A lone histidine sits on a loop at the binding site of this target, a repressor from Enterobacterales, among helices rich in lysine and arginine. The binder is an antibody Fv whose heavy chain (HC) and light chain (LC) are each numbered sequentially; residues without a chain label belong to the target. Every structure here is predicted, and every binding outcome is inferred from those predictions rather than measured.

Target: MNMSEKIRAIRKAEGLTQVKFCEISGLALSTLKNYEGGHAEPGLQAILQLTKSQRFEKYTLWLMTDKTAPESGQIAPGCAHSGQGSKDSGLSERNVG

Starting design: VH: QVQLVQSGAEVKKPGASVKVSCKASGYTFTNYYIHWVRQAPGQGLEWMGRIYTGDGITKYAPRLQDRVTMTRDTSTSTVYMELSSLRSEDTAVYYCARDDATDISPAYWGQGTTVTVSS VL: DVVMTQSPLSLPVTLGQPASISCKSSQSVVTSVGFYYLNWFQQRPGQSPRRLIYELSNRDSGVPDRFSGSGSGTDFTLKISRVEAEDVGVYYCMQSRHTPFTFGQGTRLEIK

Modelled complex:
């Protein structure tokens, strides 16, 4: 899984729209759309913005190493792995019109 | 309201080029992808490519990439699709469509532009 | 290119009855974390396409709850629980996981 796919996985696991994810992380919406669209890969500064965010710091170990340490509060984005009913769990977007 | 208003119908001869415009309103123009999708008479939908309006970076369907060019003008909030070396099989309705805040797939569609290529 | 195959291609339905449209992809359209890039569009006669469903099962704003999407692996289904007259048109599945994005050939829904 490349870094752009990991960032999208974090956003989806948090139930956030692209707009809301950017508000929390400080990333520009244009930047996130380029990552999720496959036009660019995140650089170090983008990764630091995410990992310094209180909301997303829990994914830091996984983002960098694919490892987790749940006893220390470091997790992977989970919950979307089931082939049955996982899309109905409420992990999908909360987009408003 | 998100609106995409396309230029009018075009009639072209084989070998010519066509440039279709798509004027956007009701949202921040530079924050979204614009897709182009075409539909030949009585046929299904074919994705031609997309442009990110913030930086102008494009992705084209490989079958068309040597004949299609997509550009944007941020000062007029307008996207353009140009198809060169036209053939009769390029006769179609051409749609522009914007993604949304959650998914890259085309959510908001223009009214379509009929392009007819005939000798 | 990912080939999207719909069946049936023509679907006559009695008003008020359910309808079901199948779509199969020639390649996976799911990420390793389980997000399906599978979409459904409706095109009413003489109109532009309209997105109904994105990411397998999420309805767009304003889409009636009688429309539902589901599936797993490479097999996907759009269901209409009770067909209404306004549902006449052509329905397309589309994958947005791999470029070029590709549509199914369409299913024409008609009232018989």
């Amino acid at each position: 899984m490349n870094m752009s796919e990991k960032i999208r996985a974090i956003r989806k696991a948090e139930g956030l729209t692209q707009v809301k994810f950017c508000e929390i992380s400080g990333l520009a919406l244009s930047t996130l759309k380029n990552y999720e669209g496959g036009h660019a890969e995140p650089g170090l500064q983008a990764i630091l913005q995410l990992t310094k965010s209180q909301r997303f710091e829990k994914y830091t170990l996984w983002l960098m190493t694919d490892k987790t340490a749940p006893e220390s509060g470091q997790i992977a984005p989970g919950c979307a792995h089931s082939g049955q009913g996982s899309k109905d769990s409420g992990l999908s977007e909360r987009n408003v019109g | 309201q998100v609106q995409l208003v396309q230029s009018g119908a075009e009639v072209k001869k084989p070998g010519a080029s066509v440039k279709v415009s798509c004027k956007a309103s009701g949202y921040t123009f530079t924050n979204y992808y614009i897709h182009w999708v075409r539909q030949a008479p009585g046929q299904g939908l074919e994705w031609m490519g997309r442009i990110y309006t913030g930086d102008g970076i494009t992705k084209y369907a490989p079958r068309l990439q040597d004949r299609v060019t997509m550009t944007r003008d941020t000062s007029t909030s307008t996207v353009y699709m140009e198809l060169s070396s036209l053939r009769s099989e390029d006769t179609a309705v051409y749609y522009c469509a914007r993604d949304d805040a959650t998914d890259i797939s085309p959510a908001y569609w223009g009214q379509g532009t009929t392009v007819t290529v005939s000798s | 290119d990912v080939v999207m195959t719909q069946s049936p291609l023509s679907l006559p339905v009695t008003l008020g009855q359910p309808a079901s449209i199948s779509c199969k992809s020639s390649q996976s359209v799911v990420t390793s974390v389980g997000f399906y890039y599978l979409n459904w569009f409706q095109q009413r006669p003489g109109q532009s396409p309209r997105r109904l469903i994105y990411e397998l099962s999420n309805r767009d704003s304003g889409v009636p709850d009688r429309f539902s999407g589901s599936g797993s692996g490479t097999d996907f289904t759009l269901k209409i629980s009770r067909v209404e007259a306004e549902d006449v048109g052509v329905y397309y599945c589309m994958q947005s996981r791999h470029t070029p994005f590709t549509f199914g050939q369409g299913t024409r829904l008609e009232i018989k």

Each mutant is made from the best design so far and compared with it.

## Mutant 1: HC D55L/A101T

HC D55L replaces an acid in CDR-H2 with a hydrophobic side chain, and HC A101T adds a branched one to CDR-H3. The starting design cannot be placed reliably on the target, so its contacts are unknown. The mutant is predicted to bind less avidly. Its placement is also uncertain, and neither substitution can be singled out.

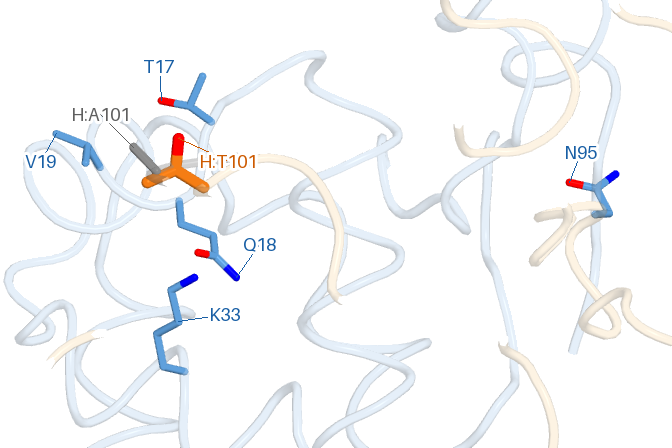
HC A101T near T17, Q18 and V19, with the old side chain gray, the new one orange and target residues blue. These views use one predicted model apiece and draw its polar contacts as dashes; the discussion ignores those that don't recur across predictions.

## Mutant 2: HC Y52L

Leucine replaces a CDR-H2 tyrosine whose partners are unresolved. HC Y52L is expected to render the binder less potent. No dependable complex emerges, though the loss suggests that the ring or its hydroxyl is useful.

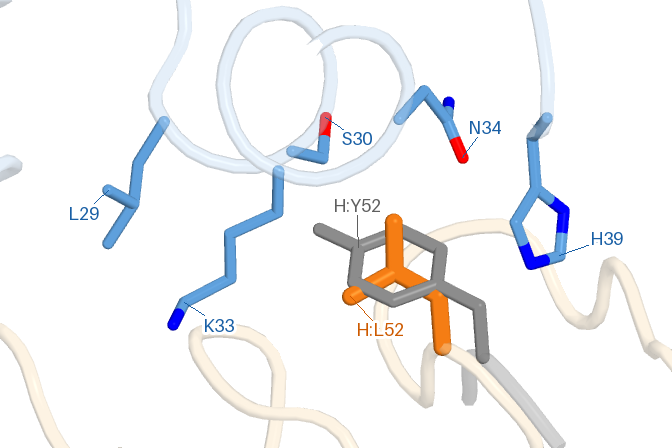
HC Y52L with S30, K33 and N34.

## Mutant 3: HC N31Y/LC Y37F

CDR-H1 gains an aromatic ring and CDR-L1 loses a hydroxyl, both at positions without assigned contacts. The result is a predicted loss of affinity. The binding geometry remains too uncertain to explain it.

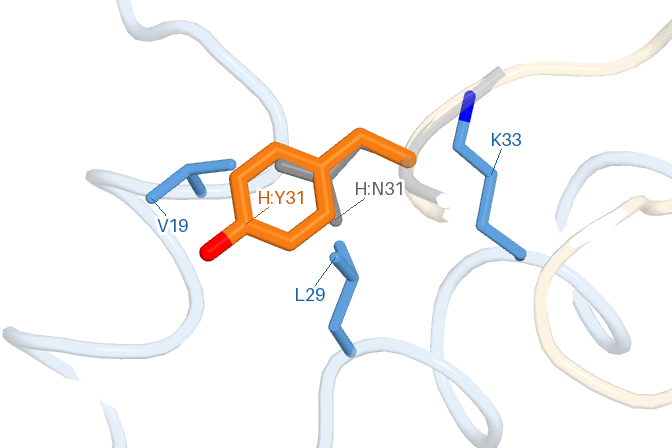
HC N31Y with V19, L29 and K33, the old binder overlaid on the new pose.

## Mutant 4: LC E55Q

A CDR-L2 glutamate, its partners also unresolved, becomes a neutral amide of similar size. Our model suggests that LC E55Q hinders recognition. No reliable contacts are available, but a negative charge plausibly suits this basic site.

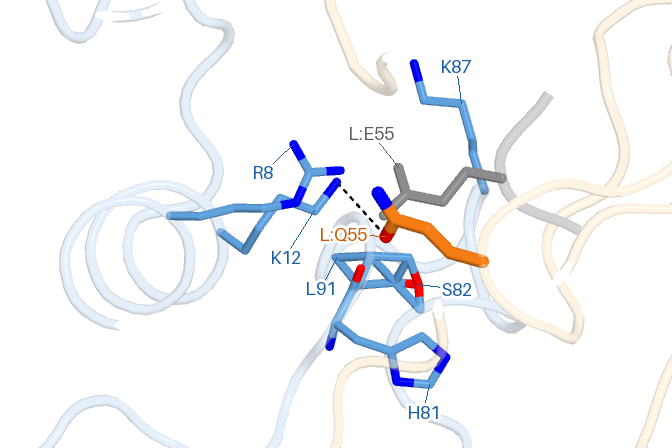
LC E55Q with R8, K12 and K87.

## Mutant 5: HC A101G/LC T31D

Again in the unplaced starting design, CDR-H3 loses a methyl group and CDR-L1 gains an acid. Our calculations indicate that the pair strongly favors complex formation, and both substitutions are carried forward.

The Fv now has a well-defined pose. HC G101 forms a backbone-to-backbone hydrogen bond with Q18, and LC D31 rests against M1. Glycine may help the loop bend toward the target's main chain, although the two contributions cannot be separated.

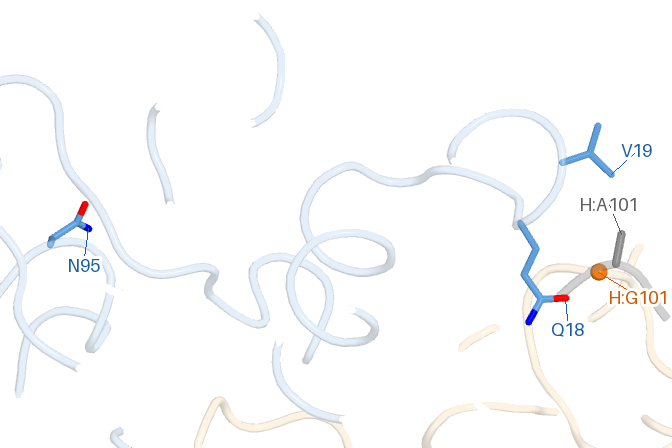
HC A101G with Q18 and V19.

## Mutant 6: HC G101D

Aspartate replaces the glycine that bonds to the Q18 backbone. The expected effect is weaker binding.

That bond survives and HC D101 meets V19, but the pose shifts. HC Y32 and HC D100 gain contacts with K33, and LC S32 with E5, while hydrogen bonds from HC N31 to K33 and HC D55 to N34 disappear. Making room for a side chain probably costs more than the new contacts return.

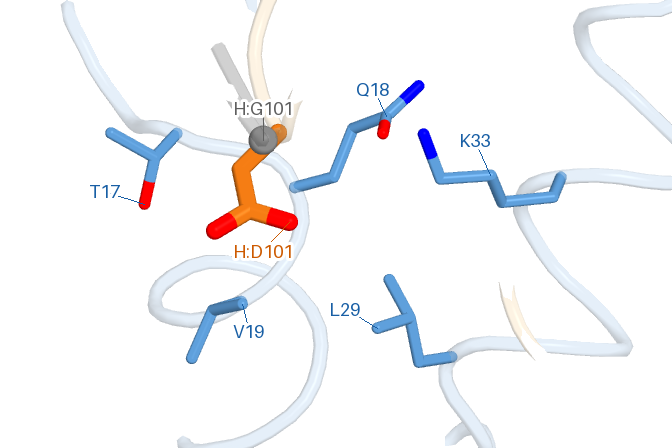
HC G101D with Q18, V19 and K33.

## Mutant 7: HC Y52R

HC Y52, which lies against S30 and K33, becomes arginine. This mutant is predicted to bind far less avidly than the best design so far.

HC R52 still touches K33 and hydrogen-bonds to N34, but the Fv moves. HC Y33 loses its hold on K33, and HC R50 its bond to the G37 backbone. A long cation beside the target's lysine may unsettle the whole patch.

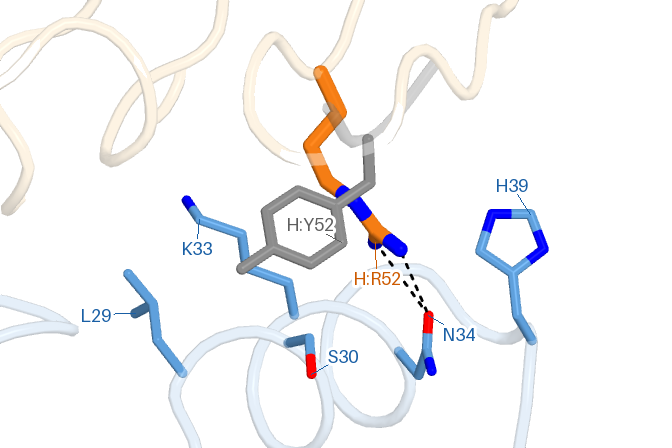
HC Y52R with S30, K33, N34 and H39.

## Mutant 8: LC S32W/F35T

LC S32, which only grazes M1, becomes tryptophan, while LC F35, nestled against A9, K12 and C79, becomes threonine. Together they are expected to render the binder much less potent. The complex loses its defined pose. Lost aromatic packing, added bulk or both could be responsible.

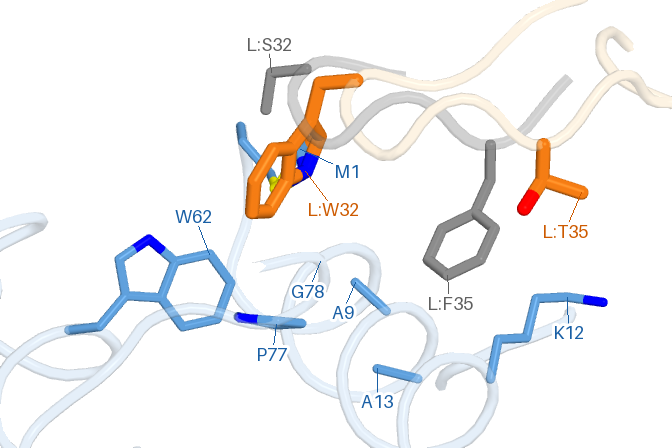
LC S32W/F35T with M1, A9, K12 and W62.

## Mutant 9: HC Y32E

Glutamate replaces a CDR-H1 tyrosine that just brushes K33. Predicted affinity falls.

HC E32 forms a salt bridge with K33 and HC T102 reaches T17, but HC D99 loses its own bridge to K33. The two acids seem to compete for one lysine, so the new bridge merely replaces an existing one.

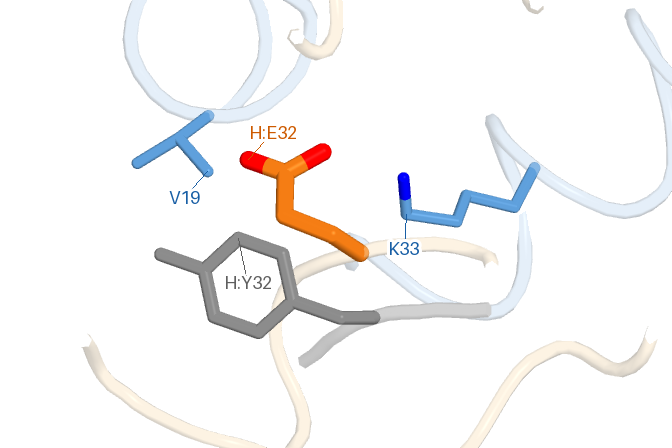
HC Y32E with V19 and K33.

## Mutant 10: HC D99Q/LC G34L

HC D99Q neutralizes the CDR-H3 acid paired with K33, and LC G34L enlarges a glycine in marginal contact with C79. Our model suggests that the pair severely hinders recognition. No reliable placement remains. Glutamine cannot form the salt bridge, and leucine may distort CDR-L1; either could account for the loss.

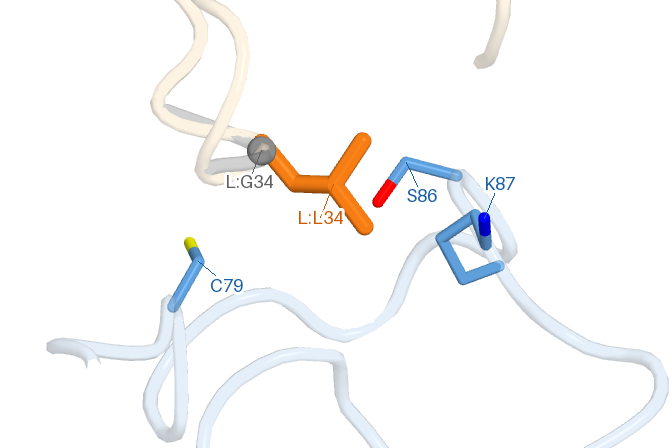
LC G34L with C79, S86 and K87, the mutant overlaid on the earlier design's pose.

## Mutant 11: HC N31T/D55I

HC N31 touches L29 and bonds through its backbone to K33, while HC D55 hydrogen-bonds to N34. Our calculations indicate that replacing them with threonine and isoleucine disfavors complex formation.

HC T31 keeps the backbone bond but leaves L29, and HC I55 exchanges the N34 bond for packing against S30. LC E55 also loses its packing against K12. One new nonpolar contact apparently cannot cover these losses.

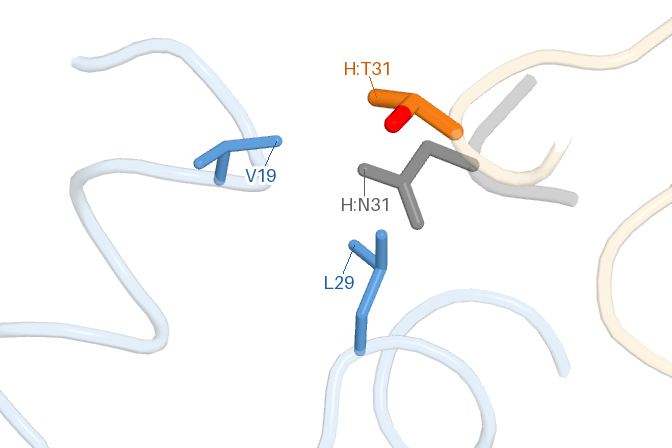
HC N31T with V19 and L29.

## Mutant 12: LC F35Y

A hydroxyl is added to the CDR-L1 ring that lies against A9, K12 and C79. The expected effect is stronger binding, and LC F35Y is kept.

Tyrosine retains those partners and reaches A80. LC S32 gains a backbone hydrogen bond to E5, and LC D31 meets E5 despite their like charges, while LC V33 leaves M1. The benefit may come from preserving the ring while reseating the loop.

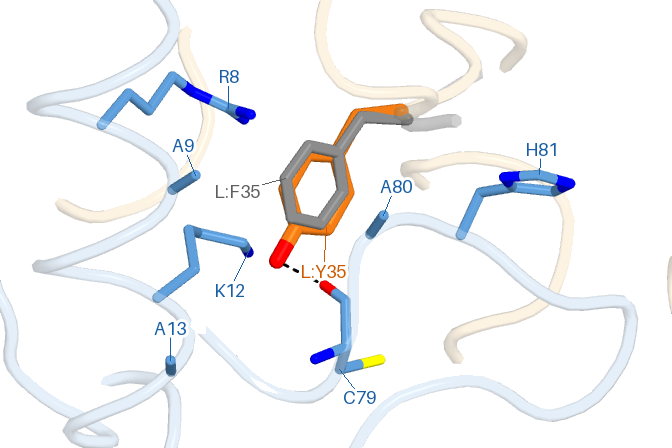
LC F35Y with A9, K12, C79 and A80, the old binder overlaid on the new pose.

## Mutant 13: HC D100G/LC N58P

HC D100 in CDR-H3 has no lasting target contact, and LC N58 in CDR-L2 only skims S86. With glycine and proline in their places, the mutant is predicted to bind less avidly.

Neither new residue engages the target steadily. HC T102 gains a backbone bond to K12 and LC V33 returns to M1, but HC D103 loses its salt bridge with R8. Both substitutions alter backbone freedom, so they may act through loop shape.

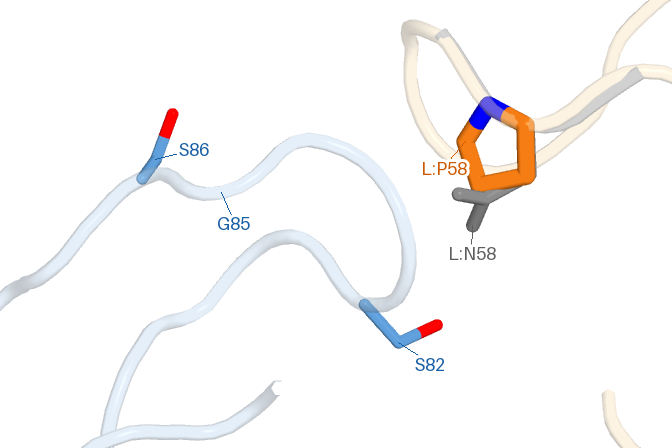
LC N58P with S82, G85 and S86.

## Mutant 14: HC Y52K

Lysine replaces the tyrosine resting on S30 and K33. HC Y52K is computed to render the binder less potent.

HC K52 hydrogen-bonds to S30 and N34 and still touches K33, but HC D55 loses its bond to N34 and HC N31 its packing against V19. Since leucine and arginine also fall short, charge alone is an incomplete explanation; the position probably prefers tyrosine's broad, flat side chain.

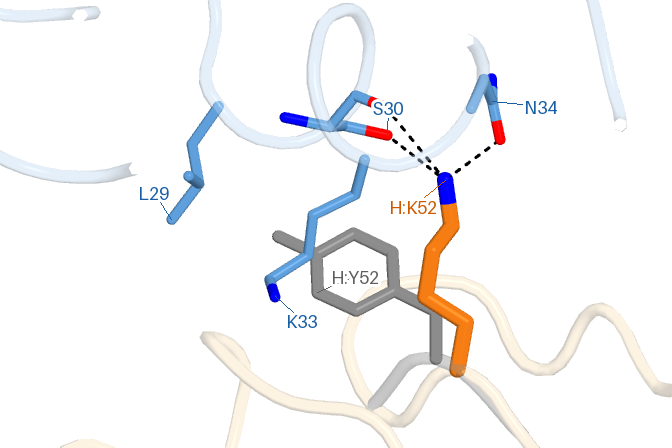
HC Y52K with S30, K33 and N34.

## Mutant 15: LC Y35I

Isoleucine replaces the ring spanning A9, K12, C79 and A80. The result is a predicted loss of affinity.

LC I35 makes only a glancing contact with R8. The pose shifts, bringing HC T102 against K12 but breaking the bond between HC D55 and N34. Hydrophobicity alone seems insufficient without the reach of a ring.

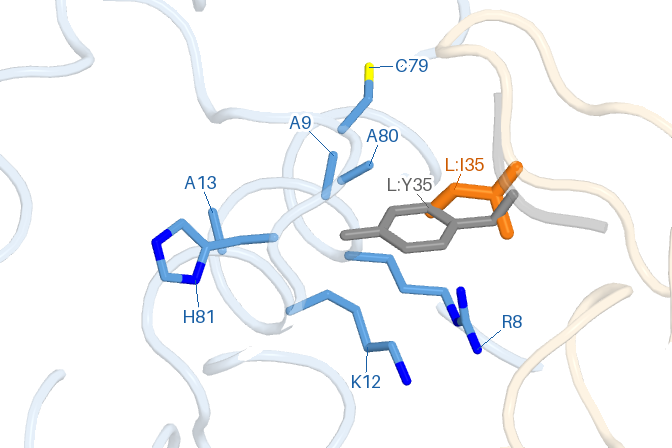
LC Y35I with R8, A9, K12 and C79.

## Mutant 16: LC Y37F

The CDR-L1 tyrosine lying against R8 loses its hydroxyl. Our model suggests that LC Y37F enhances recognition, and it is kept.

Phenylalanine also lies against R8, so the contacts do not explain the gain. The same substitution was part of mutant 3, where HC N31Y or the different background may have masked its value.

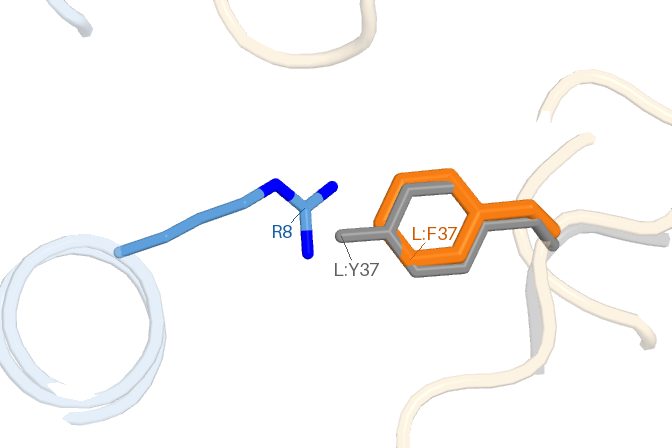
LC Y37F with R8.

## What the target wants

The best design overall is mutant 16, which carries HC A101G and LC T31D/F35Y/Y37F. Its interface is confidently modelled, and it is predicted to bind far better than the starting design.

Final design: VH: QVQLVQSGAEVKKPGASVKVSCKASGYTFTNYYIHWVRQAPGQGLEWMGRIYTGDGITKYAPRLQDRVTMTRDTSTSTVYMELSSLRSEDTAVYYCARDDGTDISPAYWGQGTTVTVSS VL: DVVMTQSPLSLPVTLGQPASISCKSSQSVVDSVGYYFLNWFQQRPGQSPRRLIYELSNRDSGVPDRFSGSGSGTDFTLKISRVEAEDVGVYYCMQSRHTPFTFGQGTRLEIK

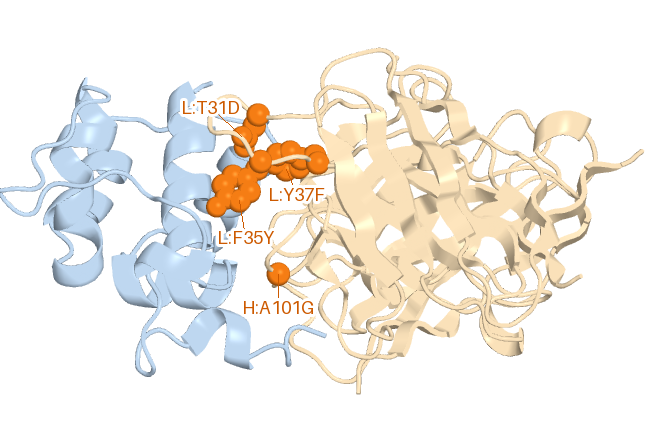
The final complex, with the target pale blue, the binder pale orange and side chains that differ from the start as orange spheres.

Around K33, the predictions favor aromatic packing from HC Y33 and HC Y52 and a single salt-bridging acid, HC D99. Short polar residues flank this patch, with HC N31 against V19 and L29 and HC D55 bonded to N34. Glycine suits HC 101, where the backbone meets Q18. HC R50, HC I57 and HC K59 surround the lone histidine, H39, though their preferences are untested.

Along the helix bearing R8 and K12, the predictions favor acids at HC 103 and LC 55 for salt bridges, with tyrosine at LC 35 and phenylalanine at LC 37 for packing. HC T102 hydrogen-bonds to R11 and K12, LC V33 fits against A9 and W62, and LC S32 and LC R97 engage E5.

They disfavor replacing the rings at HC 52 and LC 35, placing aspartate at HC 101, neutralizing LC E55 or offering K33 a competing acid at HC 32. On this target, a new contact is best weighed against the existing ones it displaces.